# Reading an antibody interface with sugar fermentation stimulation protein B

The binder covers a surface of helices and loops on sugar fermentation stimulation protein B from Escherichia coli O6:H1, where aromatic and aliphatic side chains lie among acidic and basic ones. All structures and binding outcomes here are computed, and none is measured.

Target sequence: MESNFIDWHPADIIAGLRKKGTSMAAESRRNGLSSSTLANALSRPWPKGEMIIAKALGTDPWVIWPSRYHDPQTHEFIDRTQLMRSYTKPKK

Starting antibody Fv: VH: QVQLVQSGAEVKKPGASVKVSCKAFGYTFTRYRIHWVRQAPGQGLEWVGWIKPKNGKTNYAQKFQGRVTMTRDTSISTAYMELSRLRSDDTAVYYCARWDLRKFTLDIWGQGTMVTVSS VL: DIQMTQSPSSVSASVGDRVTIACRASESIFLSLNWYQQRPGKAPQLLIYADDFLQSGVPSRFSGSGSGTDFTLTINSLQPEDFATYYCQQTDDDILTFGGGTKLEIK

Here is the predicted structure of the unmutated complex.
Amino acid sequence: MESNFIDWHPADIIAGLRKKGTSMAAESRRNGLSSSTLANALSRPWPKGEMIIAKALGTDPWVIWPSRYHDPQTHEFIDRTQLMRSYTKPKK
Amino acid sequence: QVQLVQSGAEVKKPGASVKVSCKAFGYTFTRYRIHWVRQAPGQGLEWVGWIKPKNGKTNYAQKFQGRVTMTRDTSISTAYMELSRLRSDDTAVYYCARWDLRKFTLDIWGQGTMVTVSS
Amino acid sequence: DIQMTQSPSSVSASVGDRVTIACRASESIFLSLNWYQQRPGKAPQLLIYADDFLQSGVPSRFSGSGSGTDFTLTINSLQPEDFATYYCQQTDDDILTFGGGTKLEIK
């Protein structure tokens, strides 16, 4: 179904977290980040931030952001390993 | 079904080389990295390196730089690891394993290839 | 390179017990700690990824916890098939490092 390749709207992500009794800021802090840092995953690719959000929502990152995880032409998974070294990585 | 099938056991003398093969089934070989991990008898797991089958790019653990060569033949969905100037402490089971692009893990492992180096 | 230290090197426990296994990284890591189970004579199998995510098909008695440098694998209600060696592994997009392993022996 083509709907499997439509990313969730950021408002649906935020509302989903509220329904789980949490927030973007709370999940950011729980994971050792500043309160505002996790929100960057809503606006740009960041696999580790995507994992945090997906776990809090009880789903997988590629369900929330299929466009970030699939080649738009072949629909095959993309190798995103390079992005694991994100600029927003917590200091050591 | 998705699997990795490795070549059979090898017995080598010190100073020789060994080449282990790892054939992929049930998935698109060129889309996933292949890692090599070895395990000496009674010992833990030791990462050897990885290869990207699509372009042949490799990364080797520092310990194996200069002695290991990883290659592939995409026409037969097969990765290879060659270890040269063998010594007795290279005796180990050598595993190939597929890198899961979504979870960043080794999700599918070959059955292992025993390489014995003895004088 | 990041060094991974596991403790204990072995543990004996009875069926039904709770067992914990520790893994320590030489520097802080983030959502990049995996756990593998290796039964005797078999290749390793993935249990836990990204610190505490349970792999599909793995029994819920297994769980991961911890962050930064200190991580724990917990097995609740130990079963006979859990006799195995357990490895932690940190992941970087360029290199991988395994812990030394913890052998779990069933009394």

The prefixes H: and L: mark the binder's heavy and light chains, and unprefixed residues belong to the target. Numbering is sequential along each chain. Each variant is built on and compared with the template, the best design so far.

At the start, H:Arg31 and H:Arg33 form salt bridges with Glu76 and Asp79, while CDR-H3 reaches Trp62, Phe77 and Met84. The light chain rests against the helix bearing Lys48, Ile52 and Lys55.

## CDR-L3, CDR-H3 and their neighbours

Are L:p.Ser32Ala and L:p.Asp92Glu predicted to strengthen or weaken the complex?

Result: They strengthen it in the model, and this variant becomes the template. In CDR-L3, L:Asp92 only grazes Arg85. L:Glu92 forms salt bridges with Lys48 and Lys89, a backbone hydrogen bond with Arg85 and a hydrogen bond with Tyr87. Its extra methylene plausibly brings the charge within reach of the lysines. L:Ala32 just brushes Lys48, as serine does, but its contribution cannot be separated.

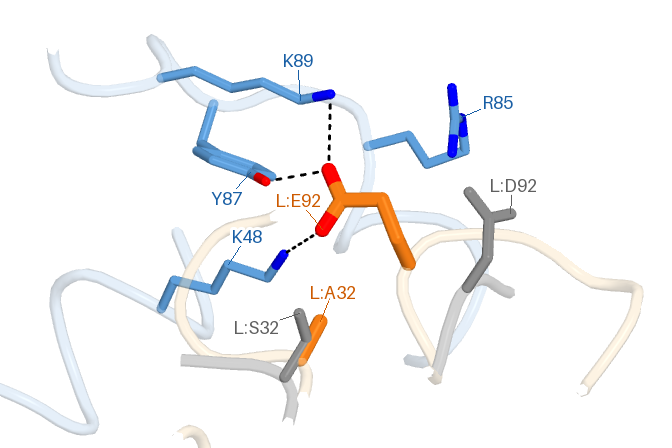
L:p.Asp92Glu and L:p.Ser32Ala, with old side chains gray, new ones orange, and target residues Lys48, Arg85, Tyr87 and Lys89 blue. Only one of the repeated predictions is pictured each time, with dashes for its possible hydrogen bonds; the description keeps to bonds found in a majority of the models.

How would you characterise the predicted outcome of H:p.Arg102Leu with L:p.Asp94Ser?

Result: Predicted binding is probably impaired, so the template stays. Leucine retains arginine's packing against Trp62 and Phe77, while L:Ser94 gives up faint contact with Thr81 and Gln82. Elsewhere, H:Lys103 leaves Trp62 and L:Phe53 leaves Met51, losses that may outweigh newly formed salt bridges.

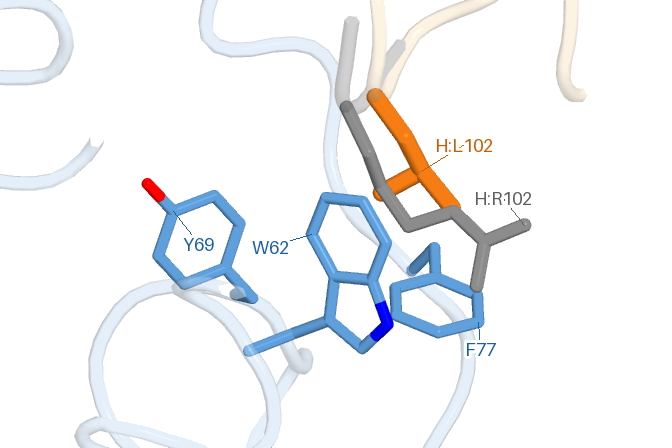
H:p.Arg102Leu beside Trp62, Tyr69 and Phe77.

Would the binder be expected to bind better or worse after H:p.Leu101His and L:p.Phe53Leu?

Result: Neither, it should be similar, and the template is kept. H:Leu101 touches Asp79, whereas histidine also reaches Phe77 and hydrogen bonds to the Ile78 backbone. L:Leu53 preserves contact with Met51 and Lys55. L:Phe30 loses packing against Lys48 and Pro90, perhaps cancelling the gains.

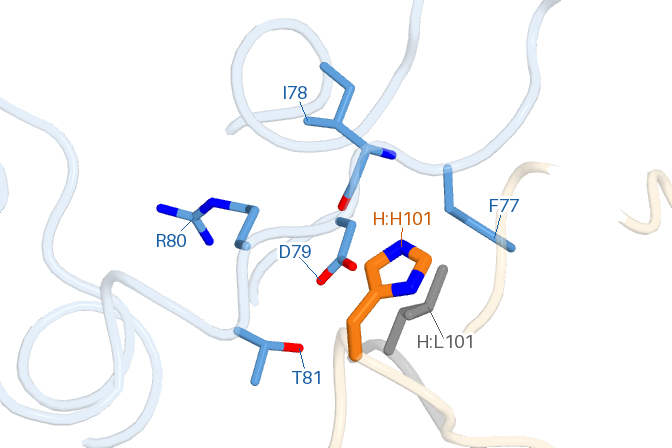
H:p.Leu101His beside Phe77, Ile78 and Asp79.

Do H:p.Leu101Met and L:p.Glu92Met strengthen or weaken the modelled complex?

Result: They are predicted to strengthen it, and both replacements enter the template. Flexible H:Met101 keeps Asp79 and adds Phe77. L:Met92 trades the lysine salt bridges for packing against Arg85 and Thr88. Added nonpolar contact may explain the gain, though neither methionine can be credited alone.

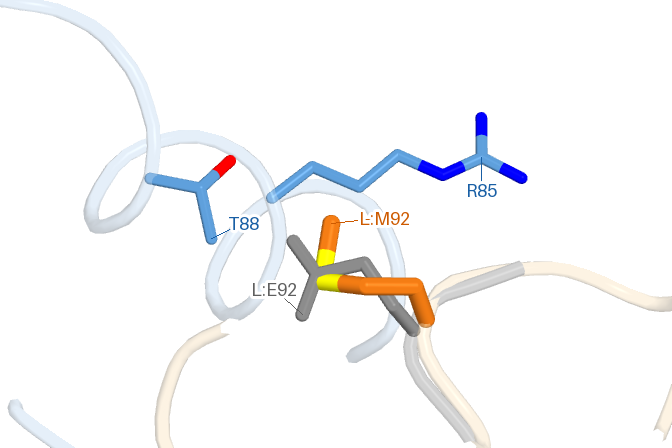
L:p.Glu92Met near Arg85 and Thr88, with the old binder overlaid on the new pose.

What binding outcome would you predict for L:p.Asp52Thr with L:p.Met92Asp?

Result: Impaired binding is predicted, and the template stands. Neither residue at L:52 holds a steady target contact in this comparison. L:Asp92 pairs with Lys48 and Lys89, but methionine's packing disappears and the binder shifts. Salt bridges from the shorter acid apparently do not compensate.

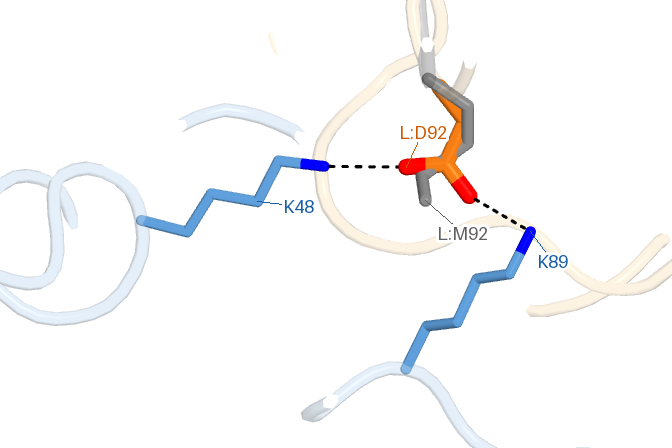
L:p.Met92Asp near Lys48 and Lys89, with the old binder overlaid on the new pose.

Would predicted binding be better or worse after H:p.Met101Asn and H:p.Arg102Leu?

Result: Far worse in the prediction, so both are dropped. In the template, H:Met101 lies against Phe77 and Asp79, and H:Arg102 against Trp62, Tyr69 and Phe77. The variant cannot be placed reliably on the target, so disruption of this packing is only an inference.

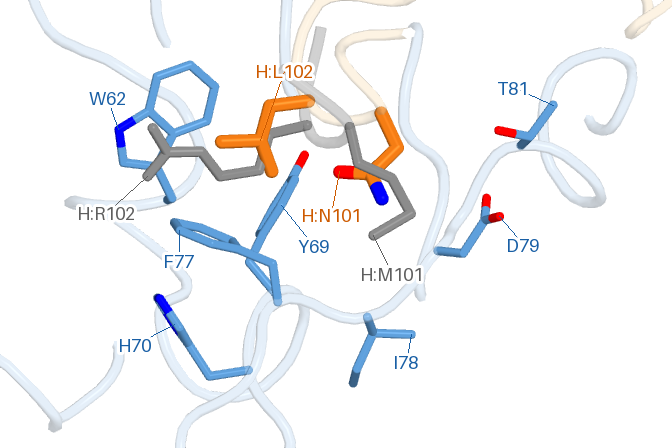
H:p.Met101Asn and H:p.Arg102Leu with Trp62, Tyr69, Phe77 and Asp79.

Are L:p.Met92Glu and L:p.Asp94Thr expected to strengthen or weaken the complex?

Result: They strengthen it slightly in the model, and both carry forward. L:Glu92 leaves Thr88 but restores the salt bridges with Lys48 and Lys89 while still resting against Arg85. L:Thr94 skims Thr81 instead of Arg85. Elsewhere, H:Lys52 pairs with Asp79 and CDR-L1 regains backbone hydrogen bonds. Lost packing may keep the net gain small.

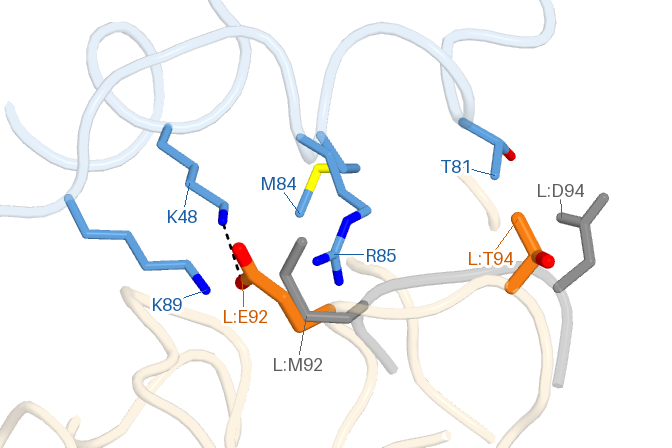
L:p.Met92Glu and L:p.Asp94Thr near Lys48, Thr81, Arg85 and Lys89, with the old binder overlaid on the new pose.

## Around Phe77 and Asp79

How would you characterise predicted binding after H:p.Lys52Tyr and H:p.Met101Ile?

Result: Greatly impaired in the model, leaving the template unchanged. Tyrosine removes the charge that pairs with Asp79, and isoleucine puts a branched side chain where methionine meets Phe77 and Asp79. Either could matter, but no dependable bound arrangement emerges to show how.

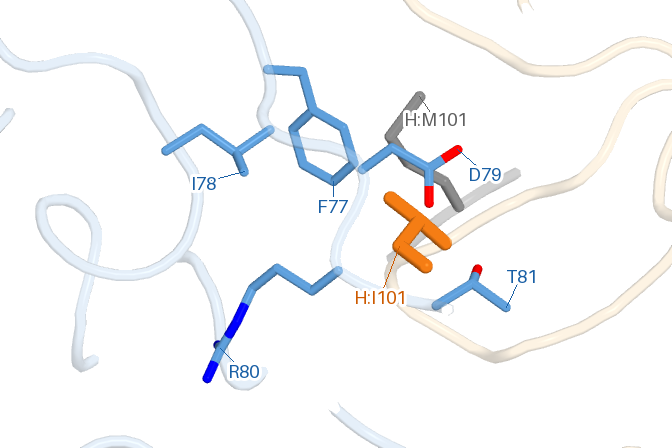
H:p.Met101Ile with Phe77, Ile78 and Asp79.

Would you expect better or worse binding after H:p.Met101Leu and L:p.Glu92Leu?

Result: Neither, predicted binding is similar, and the template remains. H:Leu101 keeps contact with Phe77 and Asp79. L:Leu92 gives up the lysine salt bridges but nestles against Met84, Arg85 and Thr88, suggesting that packing can stand in for charge here.

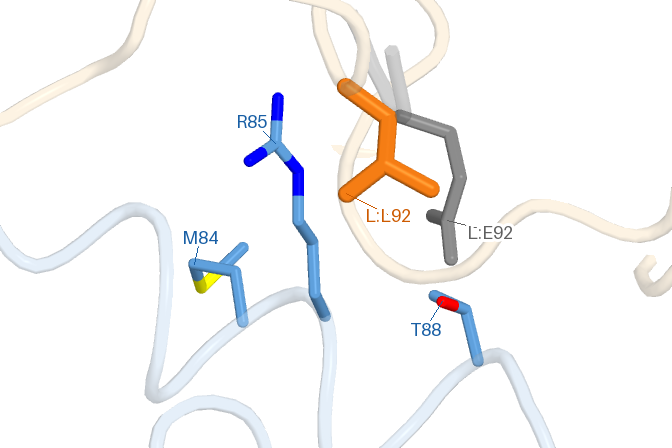
L:p.Glu92Leu near Met84, Arg85 and Thr88, with the old binder overlaid on the new pose.

Do H:p.Met101Ile and H:p.Arg102Leu strengthen or weaken the computed complex?

Result: They are predicted to weaken it, and neither is retained. Both positions keep their partners, and isoleucine adds Ile78. However, the binder moves, taking H:Arg31 and H:Tyr32 off Phe77 and separating H:Lys52 from Asp79. The branched side chains may fit locally at their neighbours' expense.

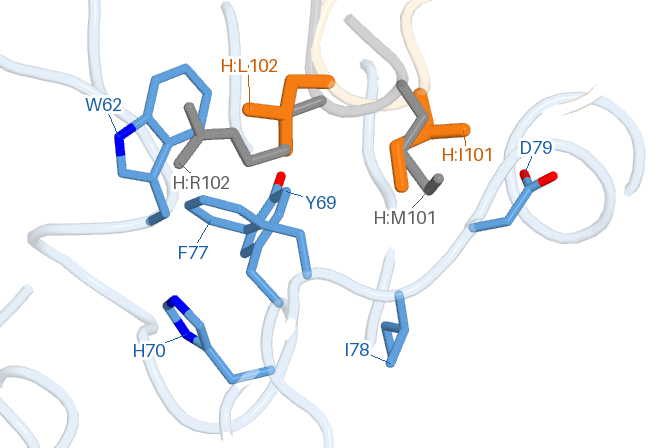
H:p.Met101Ile and H:p.Arg102Leu beside Trp62, Tyr69, Phe77, Ile78 and Asp79.

## The flanks near Glu76, Arg85 and Pro90

What is the predicted binding outcome of H:p.Lys54Arg with L:p.Ile29Asp?

Result: Severely impaired binding is expected, so the template stays. H:Arg54 turns a glancing contact with Glu76 into a salt bridge. L:Asp29 pairs with Arg85 and Lys89, where isoleucine has no lasting partner. Yet the binder repositions, and H:Arg33, H:Lys52 and H:Met101 all lose Asp79. The new charge pairs seem a poor exchange.

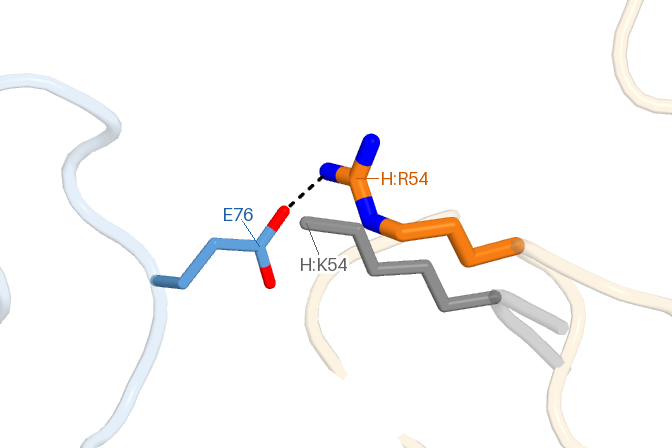
H:p.Lys54Arg beside Glu76.

Would modelled binding be better or worse after L:p.Tyr49Ile and L:p.Thr94Ser?

Result: Much worse in the model, and the variant is set aside. Framework residue L:Tyr49 has no stable target contact, and isoleucine scarcely reaches Met51. L:Ser94 swaps a faint touch on Thr81 for a hydrogen bond with Arg85, while L:Ser28 and L:Glu92 lose their bonds to Lys89. These contacts do not readily explain so large a decline.

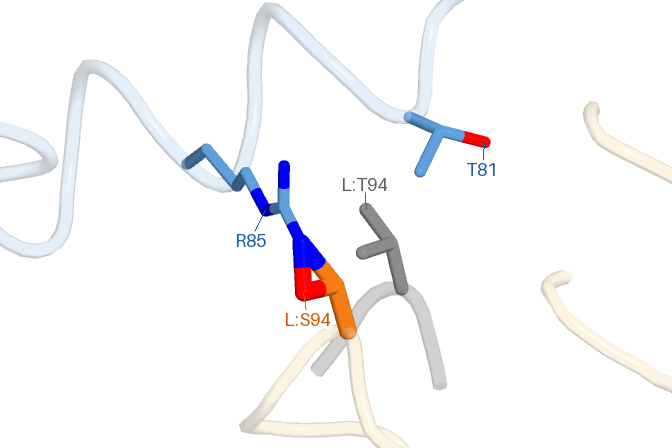
L:p.Thr94Ser beside Thr81 and Arg85.

Are H:p.Arg31Asn and H:p.Arg102Pro predicted to strengthen or weaken the complex?

Result: They weaken it greatly in the model, so the template holds. H:Asn31 hydrogen bonds to Glu76 instead of lying against Phe77. Proline keeps arginine's aromatic partners, but H:Tyr32 and H:Met101 lose Phe77. Proline's constrained backbone might reshape CDR-H3, although either replacement could be responsible.

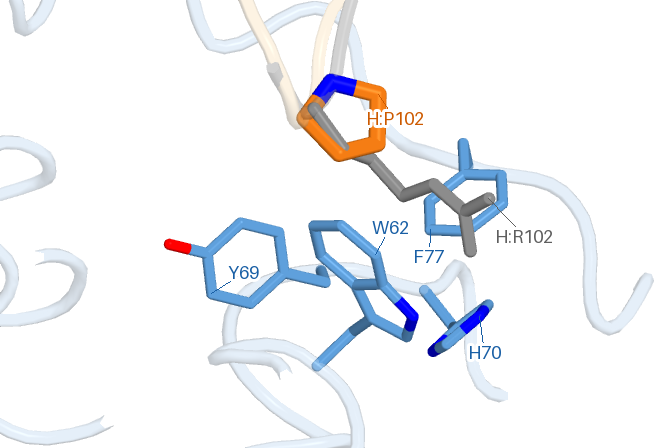
H:p.Arg102Pro beside Trp62, Tyr69 and Phe77.

How would you characterise the computed outcome of H:p.Met101Ile with L:p.Phe30Leu?

Result: Predicted binding is impaired, and neither replacement is kept. Isoleucine retains Phe77 and Asp79. L:Leu30 holds Lys48 but loses the ring's contacts with Ile52 and Pro90. Leucine may be too small to span that gap, though H:Ile101 also appears in other poorer variants.

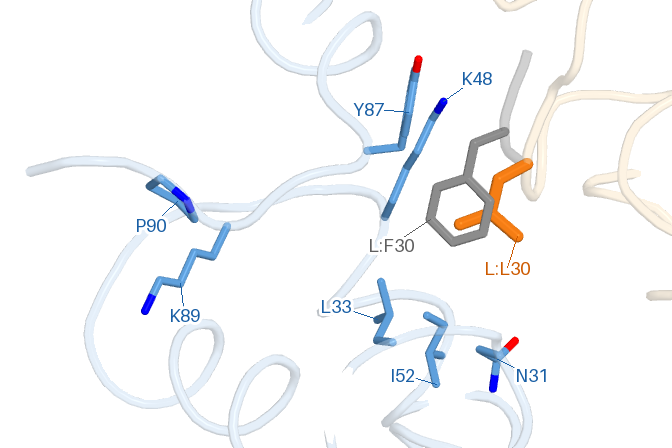
L:p.Phe30Leu beside Lys48, Ile52 and Pro90.

## CDR-H3 between Trp62 and Met84

Would the binder be expected to bind better or worse after H:p.Lys103Phe and L:p.Glu92Gln?

Result: Far worse, by prediction, and the template is retained. H:Phe103 adds Met51 and Pro61 to the existing Trp62 contact. Neutral L:Gln92 hydrogen bonds to Lys48 but offers neither the salt bridges of glutamate nor the packing of methionine or leucine. That may contribute, as may heavy-chain contacts lost at Phe77 and Asp79.

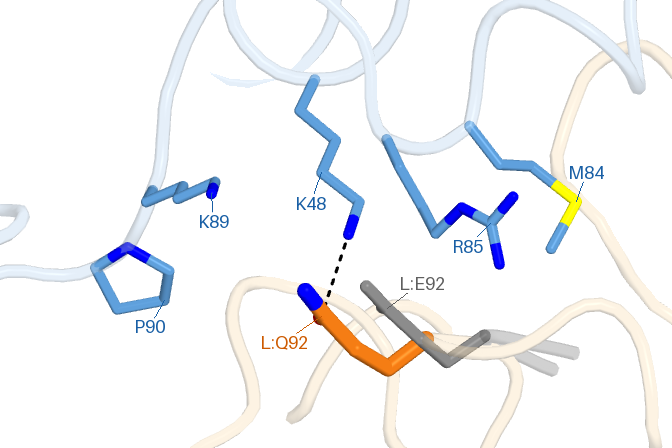
L:p.Glu92Gln beside Lys48, Arg85 and Lys89.

Do H:p.Arg102Ile and H:p.Phe104Trp strengthen or weaken the predicted complex?

Result: They do neither in the model, so the template stays. Isoleucine keeps Trp62, Tyr69 and Phe77. Where H:Phe104 meets Met84, the larger tryptophan also reaches Pro47, Lys48, Met51, Arg80, Thr81 and Leu83. Lost CDR-H1 packing against Phe77 and the broken bridge from H:Lys52 to Asp79 may offset this.

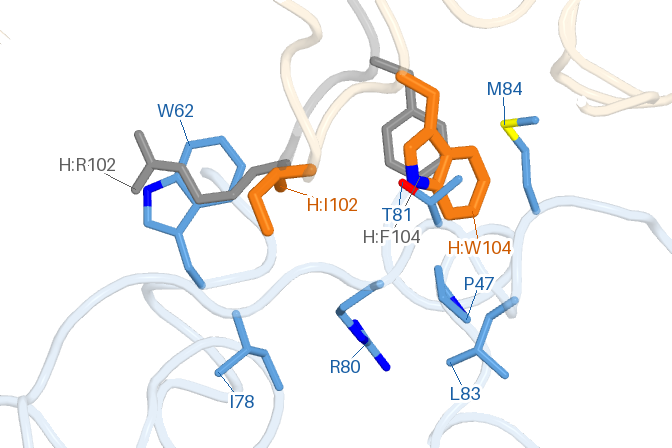
H:p.Arg102Ile and H:p.Phe104Trp among Pro47, Trp62, Arg80 and Met84.

What binding outcome would you predict for H:p.Arg102Thr with H:p.Phe104Ile?

Result: Predicted binding is greatly impaired, and both are discarded. These smaller side chains may fail to cover the aromatic patch and Met84 as arginine and phenylalanine do. The variant's placement is too uncertain to confirm that.

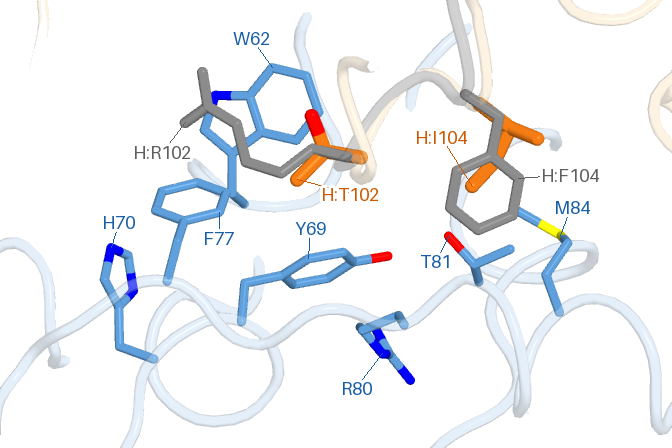
H:p.Arg102Thr and H:p.Phe104Ile with Trp62, Tyr69, Phe77 and Met84.

## The whole interface

The best design carries H:p.Leu101Met, L:p.Ser32Ala, L:p.Asp92Glu and L:p.Asp94Thr. It is predicted to bind far better than the starting design, with moderate confidence in the modelled interface.

Its sequence: VH: QVQLVQSGAEVKKPGASVKVSCKAFGYTFTRYRIHWVRQAPGQGLEWVGWIKPKNGKTNYAQKFQGRVTMTRDTSISTAYMELSRLRSDDTAVYYCARWDMRKFTLDIWGQGTMVTVSS VL: DIQMTQSPSSVSASVGDRVTIACRASESIFLALNWYQQRPGKAPQLLIYADDFLQSGVPSRFSGSGSGTDFTLTINSLQPEDFATYYCQQTEDTILTFGGGTKLEIK

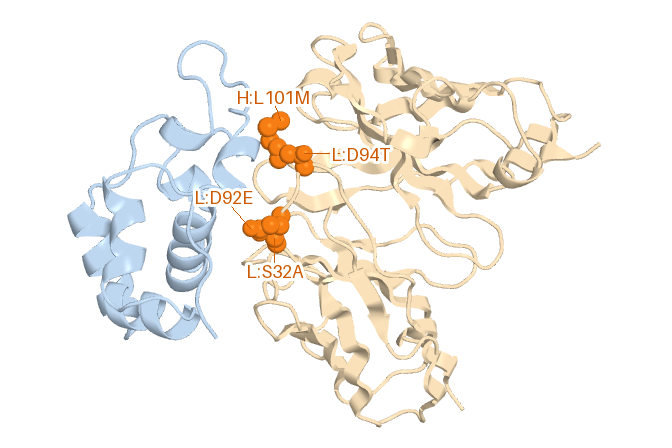
The whole complex, with the target pale blue, the binder pale orange and side chains that differ from the start as orange spheres.

On the light chain, the predictions favor a residue at L:92 that either pairs with Lys48 and Lys89, as glutamate does, or packs along Arg85, as methionine and leucine do. They also favor keeping aromatic L:Phe30 across Lys48, Ile52 and Pro90.

On the heavy chain, they favor methionine at H:101 against Phe77 and Asp79, with leucine and histidine apparently tolerated, and positive H:Arg33 and H:Lys52 beside Asp79. Arginine is the best-supported choice at H:102 against Trp62, Tyr69 and Phe77, although isoleucine holds level alongside H:Trp104. An aromatic ring suits H:104 beside Met84.

Because the replacements come in pairs, individual cautions remain tentative. The predictions discourage aspartate or glutamine at L:92, isoleucine or asparagine at H:101, and leucine, proline or threonine at H:102. They also caution against adding contacts at the edges at the cost of those around Phe77 and Asp79.